# Mutating a minibinder against a bacterial DUF4157 protein

The binder covers a largely helical surface of a bacterial DUF4157 domain-containing protein, where aromatic and aliphatic side chains lie among charged ones. It is a minibinder of 65 residues in three helices. All structures and binding outcomes here are computational predictions, and none has been measured.

Target sequence, possibly one domain of the protein: MIYVSAHGTNEVRRKFTEAITWWFIDKQLPRYKNLSISVDITKVDDAQGTCIYDGEVFHIEVDKSLKGKDFIECLFHELVHVEQHLKNLYEINEEHQHIPYTDRVFEQDAYTRSELLCEEYINKEWTDYARRSTKIRDLVA

Starting binder: QNPGEGEGESDEERLEELMEELVNLFVIVAYRNGDDFDWDEFDEKAKSMTAEELAEAIIEMLKAQ

This is the structural model for those sequences.
Amino acid sequence: MIYVSAHGTNEVRRKFTEAITWWFIDKQLPRYKNLSISVDITKVDDAQGTCIYDGEVFHIEVDKSLKGKDFIECLFHELVHVEQHLKNLYEINEEHQHIPYTDRVFEQDAYTRSELLCEEYINKEWTDYARRSTKIRDLVA
Amino acid sequence: QNPGEGEGESDEERLEELMEELVNLFVIVAYRNGDDFDWDEFDEKAKSMTAEELAEAIIEMLKAQ
């Protein structure tokens, strides 16, 4: 079973956050059948976002002060860490390991991929909008 | 014509689905415009709007491009 939940701030932002997270799972993690992701949109000290795994749930925090594009990229950044963990590339373990060189390598990977994923998501939604625009105009007309 | 021709969907389900589509579209248009939009300002607008009003706002934003 896959569980995705967003918490904090307002309903619009939580629903958007859940939609992006589902999109990422469907695209990057299609073969994972048991996955729990919780995203807390809150004040985050010393970072834009965090990702912690407790052995059952991936707990993501994204700083609530992030606007527009920065919020989307930060969320994808933390979701890339979920992927890195699940694919045995980099373990999320804040309790034991802080090696600055290794952290920089995987942080750079997450940074680079978050930009690409953000553009891909935007392009997909724009294509979907083109197909749905008649529906929206009929609602208003 | 009366709404409700969508057998098997309640009006609440259809409205929620529409609101999600409109929210996603608004974010996409703002993103493409290079706007660093304010989530709190957007949420306040969305809370005070019907789905039709939000759709109109999005259409007006698209015409301004």

The binder's first helix spans the site, from target V12 and F16 to Y129 and L139. Its second sits by target N10 and R13, and its third meets the target's C-terminal region. Each mutant is built on and compared with the working design, the best up to that point. Mutations always refer to the binder.

## 1. D36L/A51G

D36L/A51G underperforms the starting design in silico and is dropped. Binder D36 lies against target K67, close to the like charge of D70. Leucine removes that possible repulsion but cannot pair with the lysine, while glycine may loosen the third helix where A51 grazes target L139. The mutant cannot be placed reliably, so both explanations are tentative.

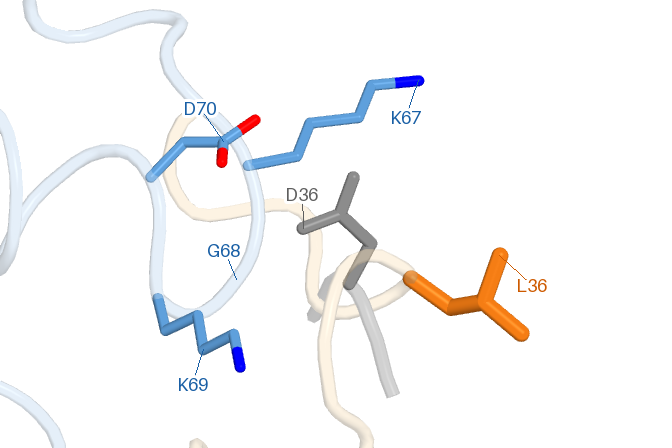
D36L near target K67 and D70, with the old side chain gray, the new one orange and target residues blue. Throughout, dashed lines are the polar contacts of just the one model drawn; the text goes by what most predictions agree on, which may be fewer bonds.

## 2. V27T/L62V

With V27T/L62V, predicted affinity falls, and the starting design stays. Binder V27 rests on target F16, and L62 on target W126 and Y129. Threonine brings a hydroxyl to a nonpolar contact and valine shortens the reach toward the rings. Either could weaken packing, though the model settles on no dependable arrangement.

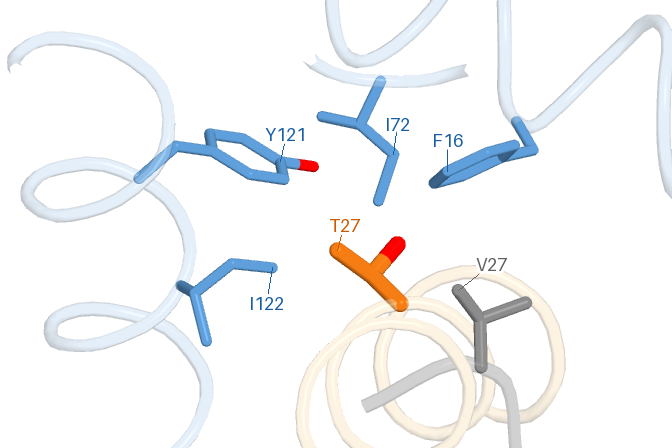
V27T with target F16, I72, Y121 and I122.

## 3. F37Y/L62F

F37Y/L62F comes out behind in the prediction and is discarded. Tyrosine adds a hydroxyl to a loop residue that touches target G68. Phenylalanine keeps position 62 hydrophobic, but its rigid ring may fit poorly against target W126 and Y129. The binding geometry is too uncertain to tell which matters.

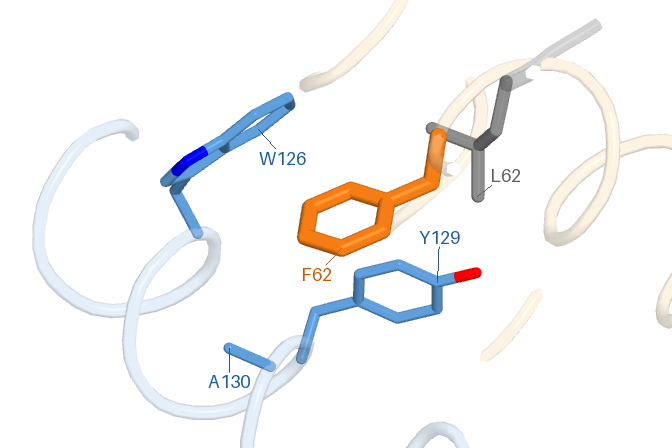
L62F with target W126, Y129 and A130.

## 4. G6Y/V27I/I58V/I59D

G6Y/V27I/I58V/I59D outperforms the starting design in silico and becomes the working design. Binder I59 had packed on target I136 and V140. In a shifted pose, D59 forms a salt bridge with target R137 and a hydrogen bond to Y129, which binder V58 now also touches. Binder I27 keeps the contact with target F16, and Y6 makes no lasting contact.

The shift brings binder L18 onto target I136 and V140, while binder E21 loses its salt bridge to target K135. The new charge pair is a plausible source of the gain, but no mutation is tested alone.

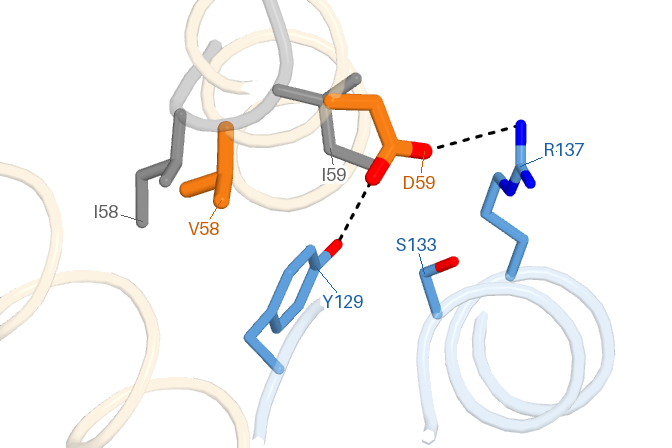
I59D and I58V with target Y129, S133 and R137, the old binder overlaid on the new pose.

## 5. E16W/L25D/E52Y/A55I

E16W/L25D/E52Y/A55I gives a large predicted loss and is rejected. Tryptophan removes the salt bridge from binder E16 to target K15. Aspartate replaces a leucine packed on target E125 and Y129, probably putting like charges together. Positions 52 and 55 gain bulk where they only brush the target. No credible complex emerges to distinguish these effects.

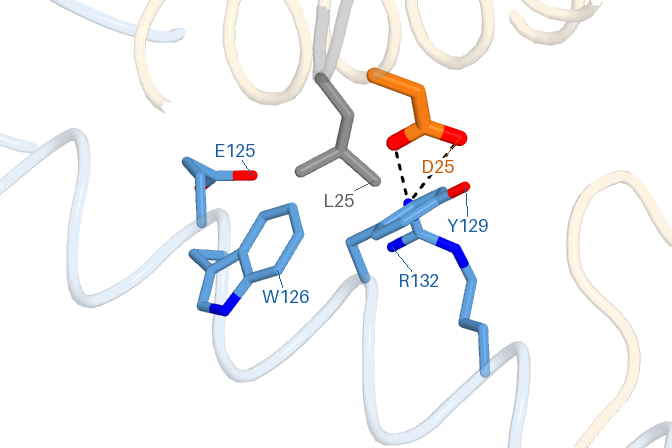
L25D with target E125, W126, Y129 and R132.

## 6. L22A/D40G/D43Y/D59E

For L22A/D40G/D43Y/D59E, predicted binding is far weaker, and the working design stands. Alanine trims the side chain resting on target Y129, and both binder D40 and D43 are replaced beside target N10. Glutamate keeps the charge at 59, but its extra length may misalign the pairing with target R137. With the pose unresolved, these remain inferences.

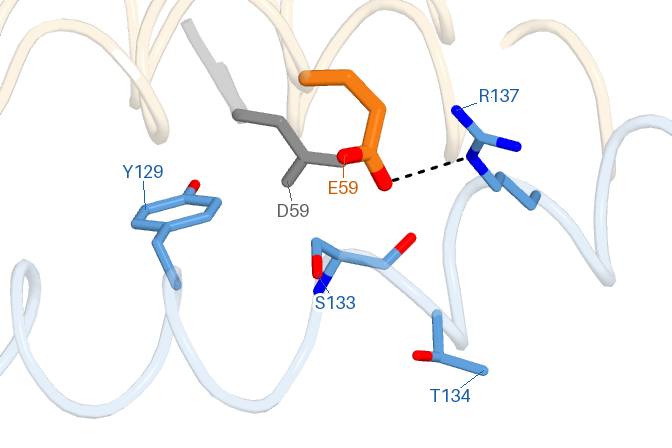
D59E with target Y129, S133 and R137.

## 7. D40G/M61W

D40G/M61W falls far behind in the prediction and is set aside. Binder D40 hydrogen-bonds to target N10, and glycine both removes that side chain and tends to destabilize helices. Tryptophan adds bulk where M61 hardly reaches target W126. The placement is unreliable, but D40G has now appeared in two large losses, which casts suspicion on it.

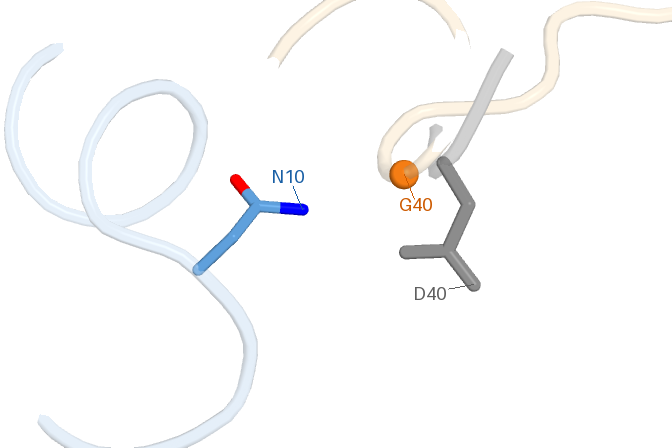
D40G beside target N10.

## 8. I28T/W39Y/A51M/L62R

I28T/W39Y/A51M/L62R sharply lowers predicted affinity and is not kept. Binder I28 packs against target F16, Y121, I122 and E125, and W39 against target R13, F16 and F71. Both become smaller and more polar, while position 62 gains a charge beside aromatic rings and 51 grows beside target V140. Disrupted hydrophobic packing is a likely cause, though no trustworthy structure shows it.

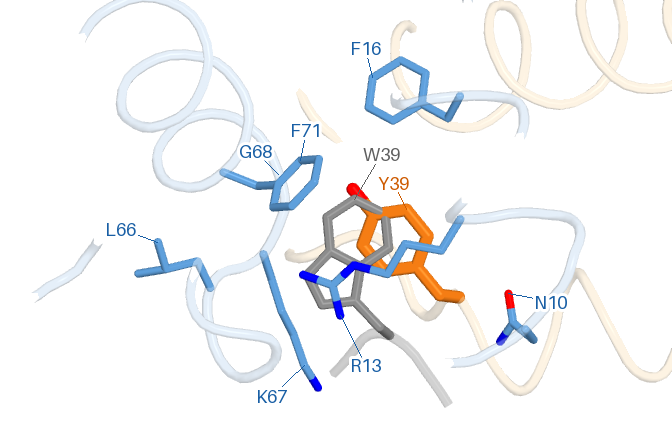
W39Y with target N10, R13, F16 and F71.

## 9. N24L/R32L

N24L/R32L underperforms in silico, leaving the working design in place. Binder N24 touches target F16 and R32 touches target I122, so leucine might seem suitable at both. Yet the mutant finds no convincing fit, and the earlier contacts do not explain the loss.

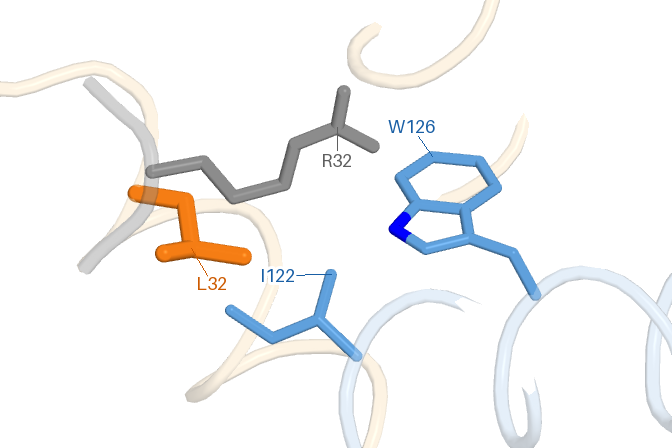
R32L with target I122 and W126, the mutant overlaid on the earlier design's pose.

## 10. E20Q/R32H/W39F/E52D

E20Q/R32H/W39F/E52D yields a predicted loss and is dropped. Binder Q20 still touches target K15 but gives up the salt bridge. F39 keeps contact with target R13 and F16 while losing F71 and the backbone hydrogen bond to N10. Binder H32 adds contact with target W126, and D52 rests on target V140. These additions apparently fail to offset the lost interactions, which include a hydrogen bond from binder Y31 to target E73.

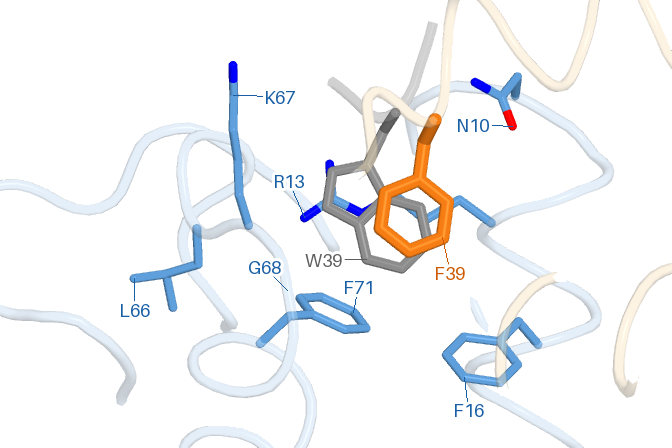
W39F with target N10, R13, F16 and F71.

## 11. E16Y/W39L

With E16Y/W39L, predicted binding is weaker, so neither mutation is retained. Tyrosine cannot form the salt bridge to target K15, and leucine offers much less surface than tryptophan to target R13, F16 and F71. Either could account for the loss, but the modelled geometry is doubtful.

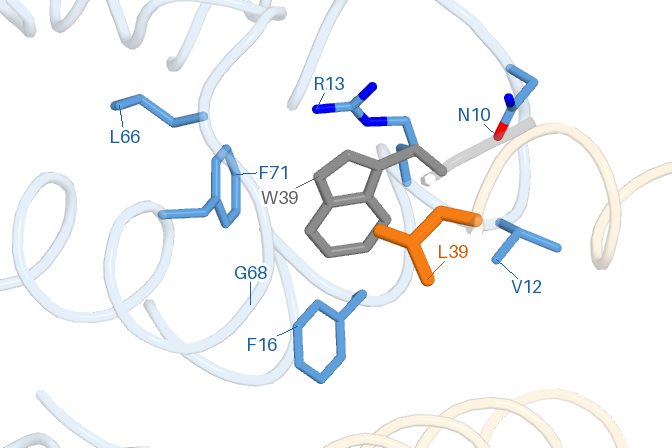
W39L with target V12, R13, F16 and F71.

## 12. E20K/L22I/I27V/V58F

E20K/L22I/I27V/V58F comes out behind in the prediction and is discarded. Lysine turns the salt bridge with target K15 into a likely repulsion, and valine shortens the side chain on target F16. Binder positions 22 and 58 both change shape against target Y129 and may crowd it. No firm pose is available to check this.

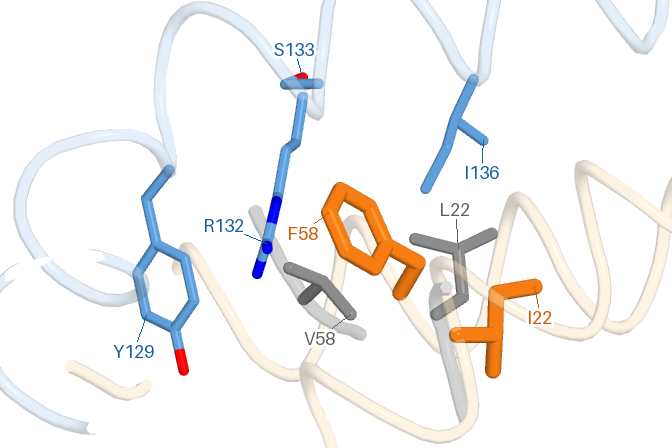
V58F and L22I with target Y129, R132, S133 and I136.

## 13. Y31V/F37Y

With Y31V/F37Y, predicted affinity rises, and both mutations enter the working design. Binder Y31 had touched target K69, I72, C118 and I122 and hydrogen-bonded to E73. The smaller V31 sits on target G68, K69 and I72. Binder Y37 leaves target G68 and only skims K67, while binder W39 gains a hydrogen bond to the backbone of target L66.

Less bulk at 31 may let this region seat better, although the two effects are not separated. F37Y also appeared in mutant 3, so its partner mutation or the surrounding design evidently matters.

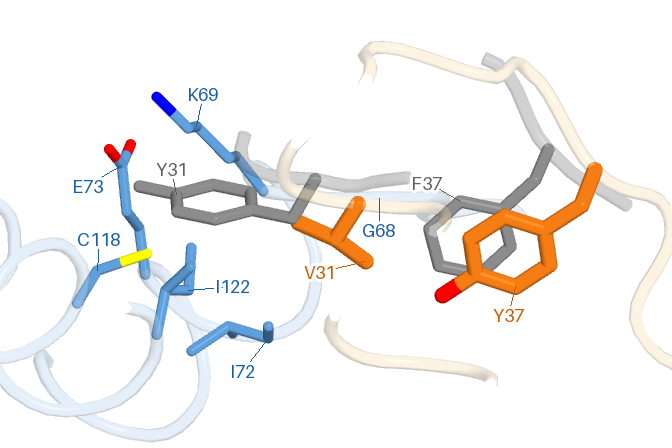
Y31V and F37Y with target G68, K69, I72 and E73.

## 14. D11K/I28A/W39D/L62F

D11K/I28A/W39D/L62F underperforms by a wide margin in silico and is rejected. Alanine removes most of the side chain lying between target F16 and I122, and aspartate replaces the indole at 39 with a small charged group. Position 62 again takes a ring, while D11 has no regular target partner. Lost packing probably dominates, though the binder's location is uncertain.

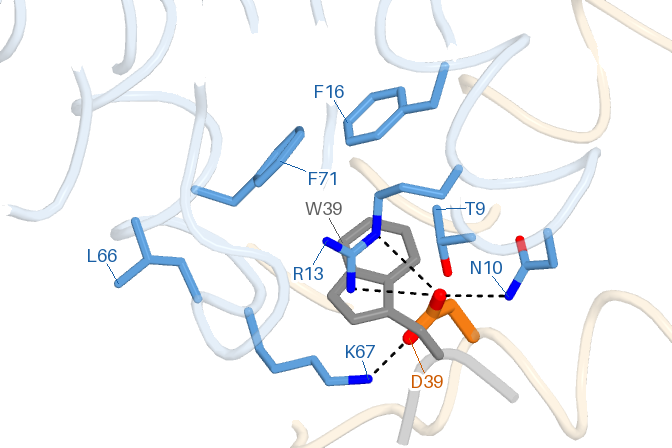
W39D with target R13, F16, L66 and F71.

## 15. I28A/W39F/E52D/M61F

For I28A/W39F/E52D/M61F, predicted affinity falls steeply, and the working design is unchanged. Phenylalanine keeps position 39 aromatic but lacks the indole NH, a likely donor to the backbone of target L66. Binder E52 and M61 make little or no contact. The complex is poorly defined, but every mutant that shrinks I28 and W39 together shows a large predicted loss.

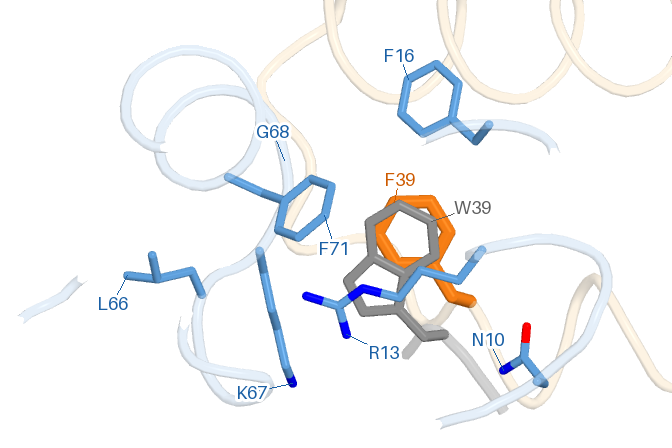
W39F with target R13, F16, L66 and F71.

## 16. P3L/V29L

P3L/V29L produces a predicted gain and is carried forward. Binder P3 had no consistent target contact, whereas L3 reaches target L139. Position 29 stays on target W126, where the longer leucine may cover the ring better. Either hydrophobic contact could contribute.

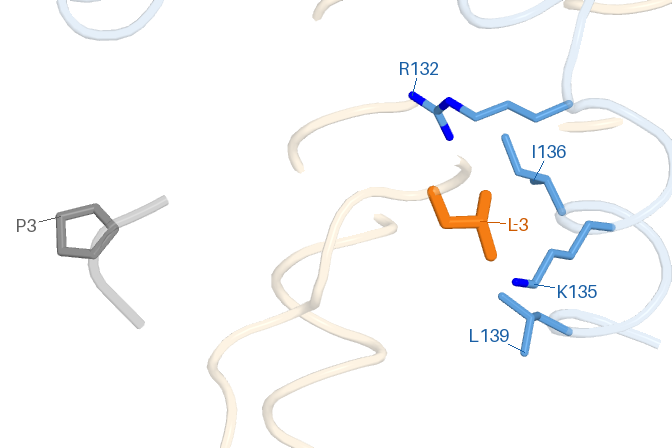
P3L with target K135, I136 and L139, the old binder overlaid on the new pose.

## 17. L18I/I27V

L18I/I27V weakens predicted binding and is not kept. Binder L18 touches target L139 and V140, but isoleucine, which branches nearer the backbone, retains only L139. Binder V27 still meets target F16 with one carbon fewer. Small reductions in packing at either site may explain the result.

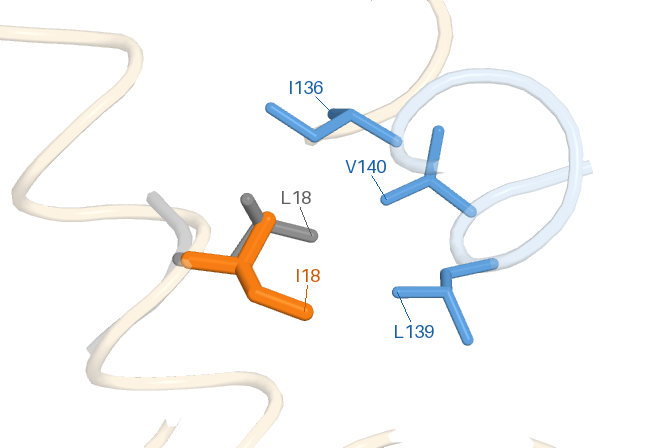
L18I with target I136, L139 and V140.

## 18. L25T/R32K

L25T/R32K comes out ahead in the prediction and becomes the working design. Binder T25 remains on target Y129, and K32 stays on target I122 and W126 without arginine's hydrogen bond to N123. Binder L3 leaves target L139, and binder D59 loses its hydrogen bond to target Y129. The contacts do not explain the gain.

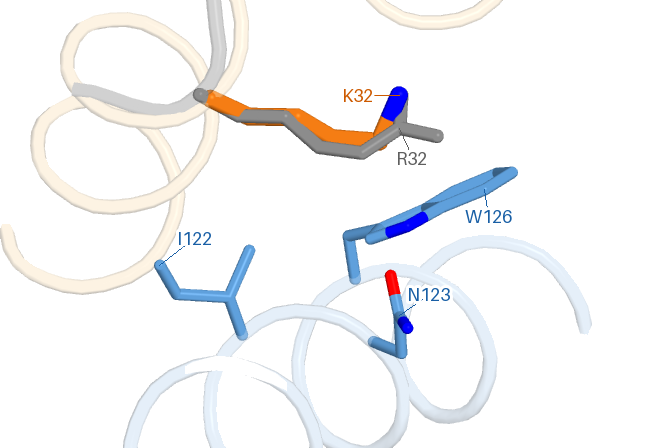
R32K with target I122, N123 and W126.

## What the target favors

Mutant 18 is the best design overall, with a confidently modelled interface and far stronger predicted binding than the start. It carries P3L/G6Y/L25T/V27I/V29L/Y31V/R32K/F37Y/I58V/I59D.

Final binder: QNLGEYEGESDEERLEELMEELVNTFIILAVKNGDDYDWDEFDEKAKSMTAEELAEAVDEMLKAQ

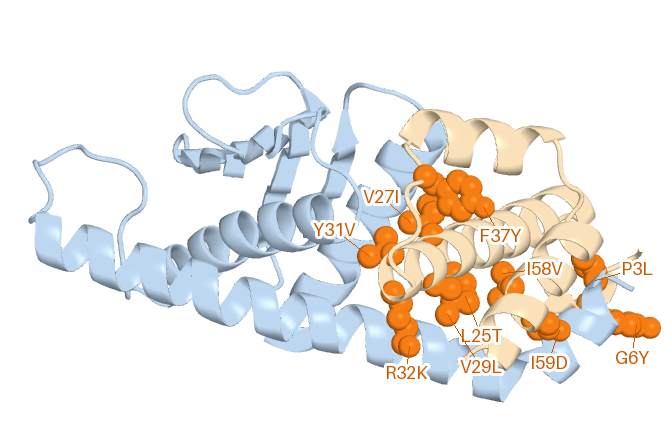
The final complex, with the target pale blue, the binder pale orange and side chains that differ from the start as orange spheres.

The predictions favor hydrophobic coverage of two aromatic patches, although mutations were always tested in groups. Around target F16, they favor isoleucine at binder positions 27 and 28 and tryptophan at 39, which also reaches target F71 and the L66 backbone. Around target W126 and Y129, they favor leucine at binder 22, 29 and 62 and valine at 58. Every mutant replacing I28, W39 or L62 fares worse in the prediction.

At the margins, the favored binder has L18 on target V140 and a compact V31 by target G68 and I72. Acidic side chains suit the basic rim, with binder D59 paired to target R137, D36 to K67 and E21 to R132. Binder 25 accepts neutral threonine, and 32 accepts lysine or arginine.

The predictions argue against shrinking the hydrophobic anchors or charging them, and against glycine at binder 40, aspartate at 25 and loss of the glutamates near target K15.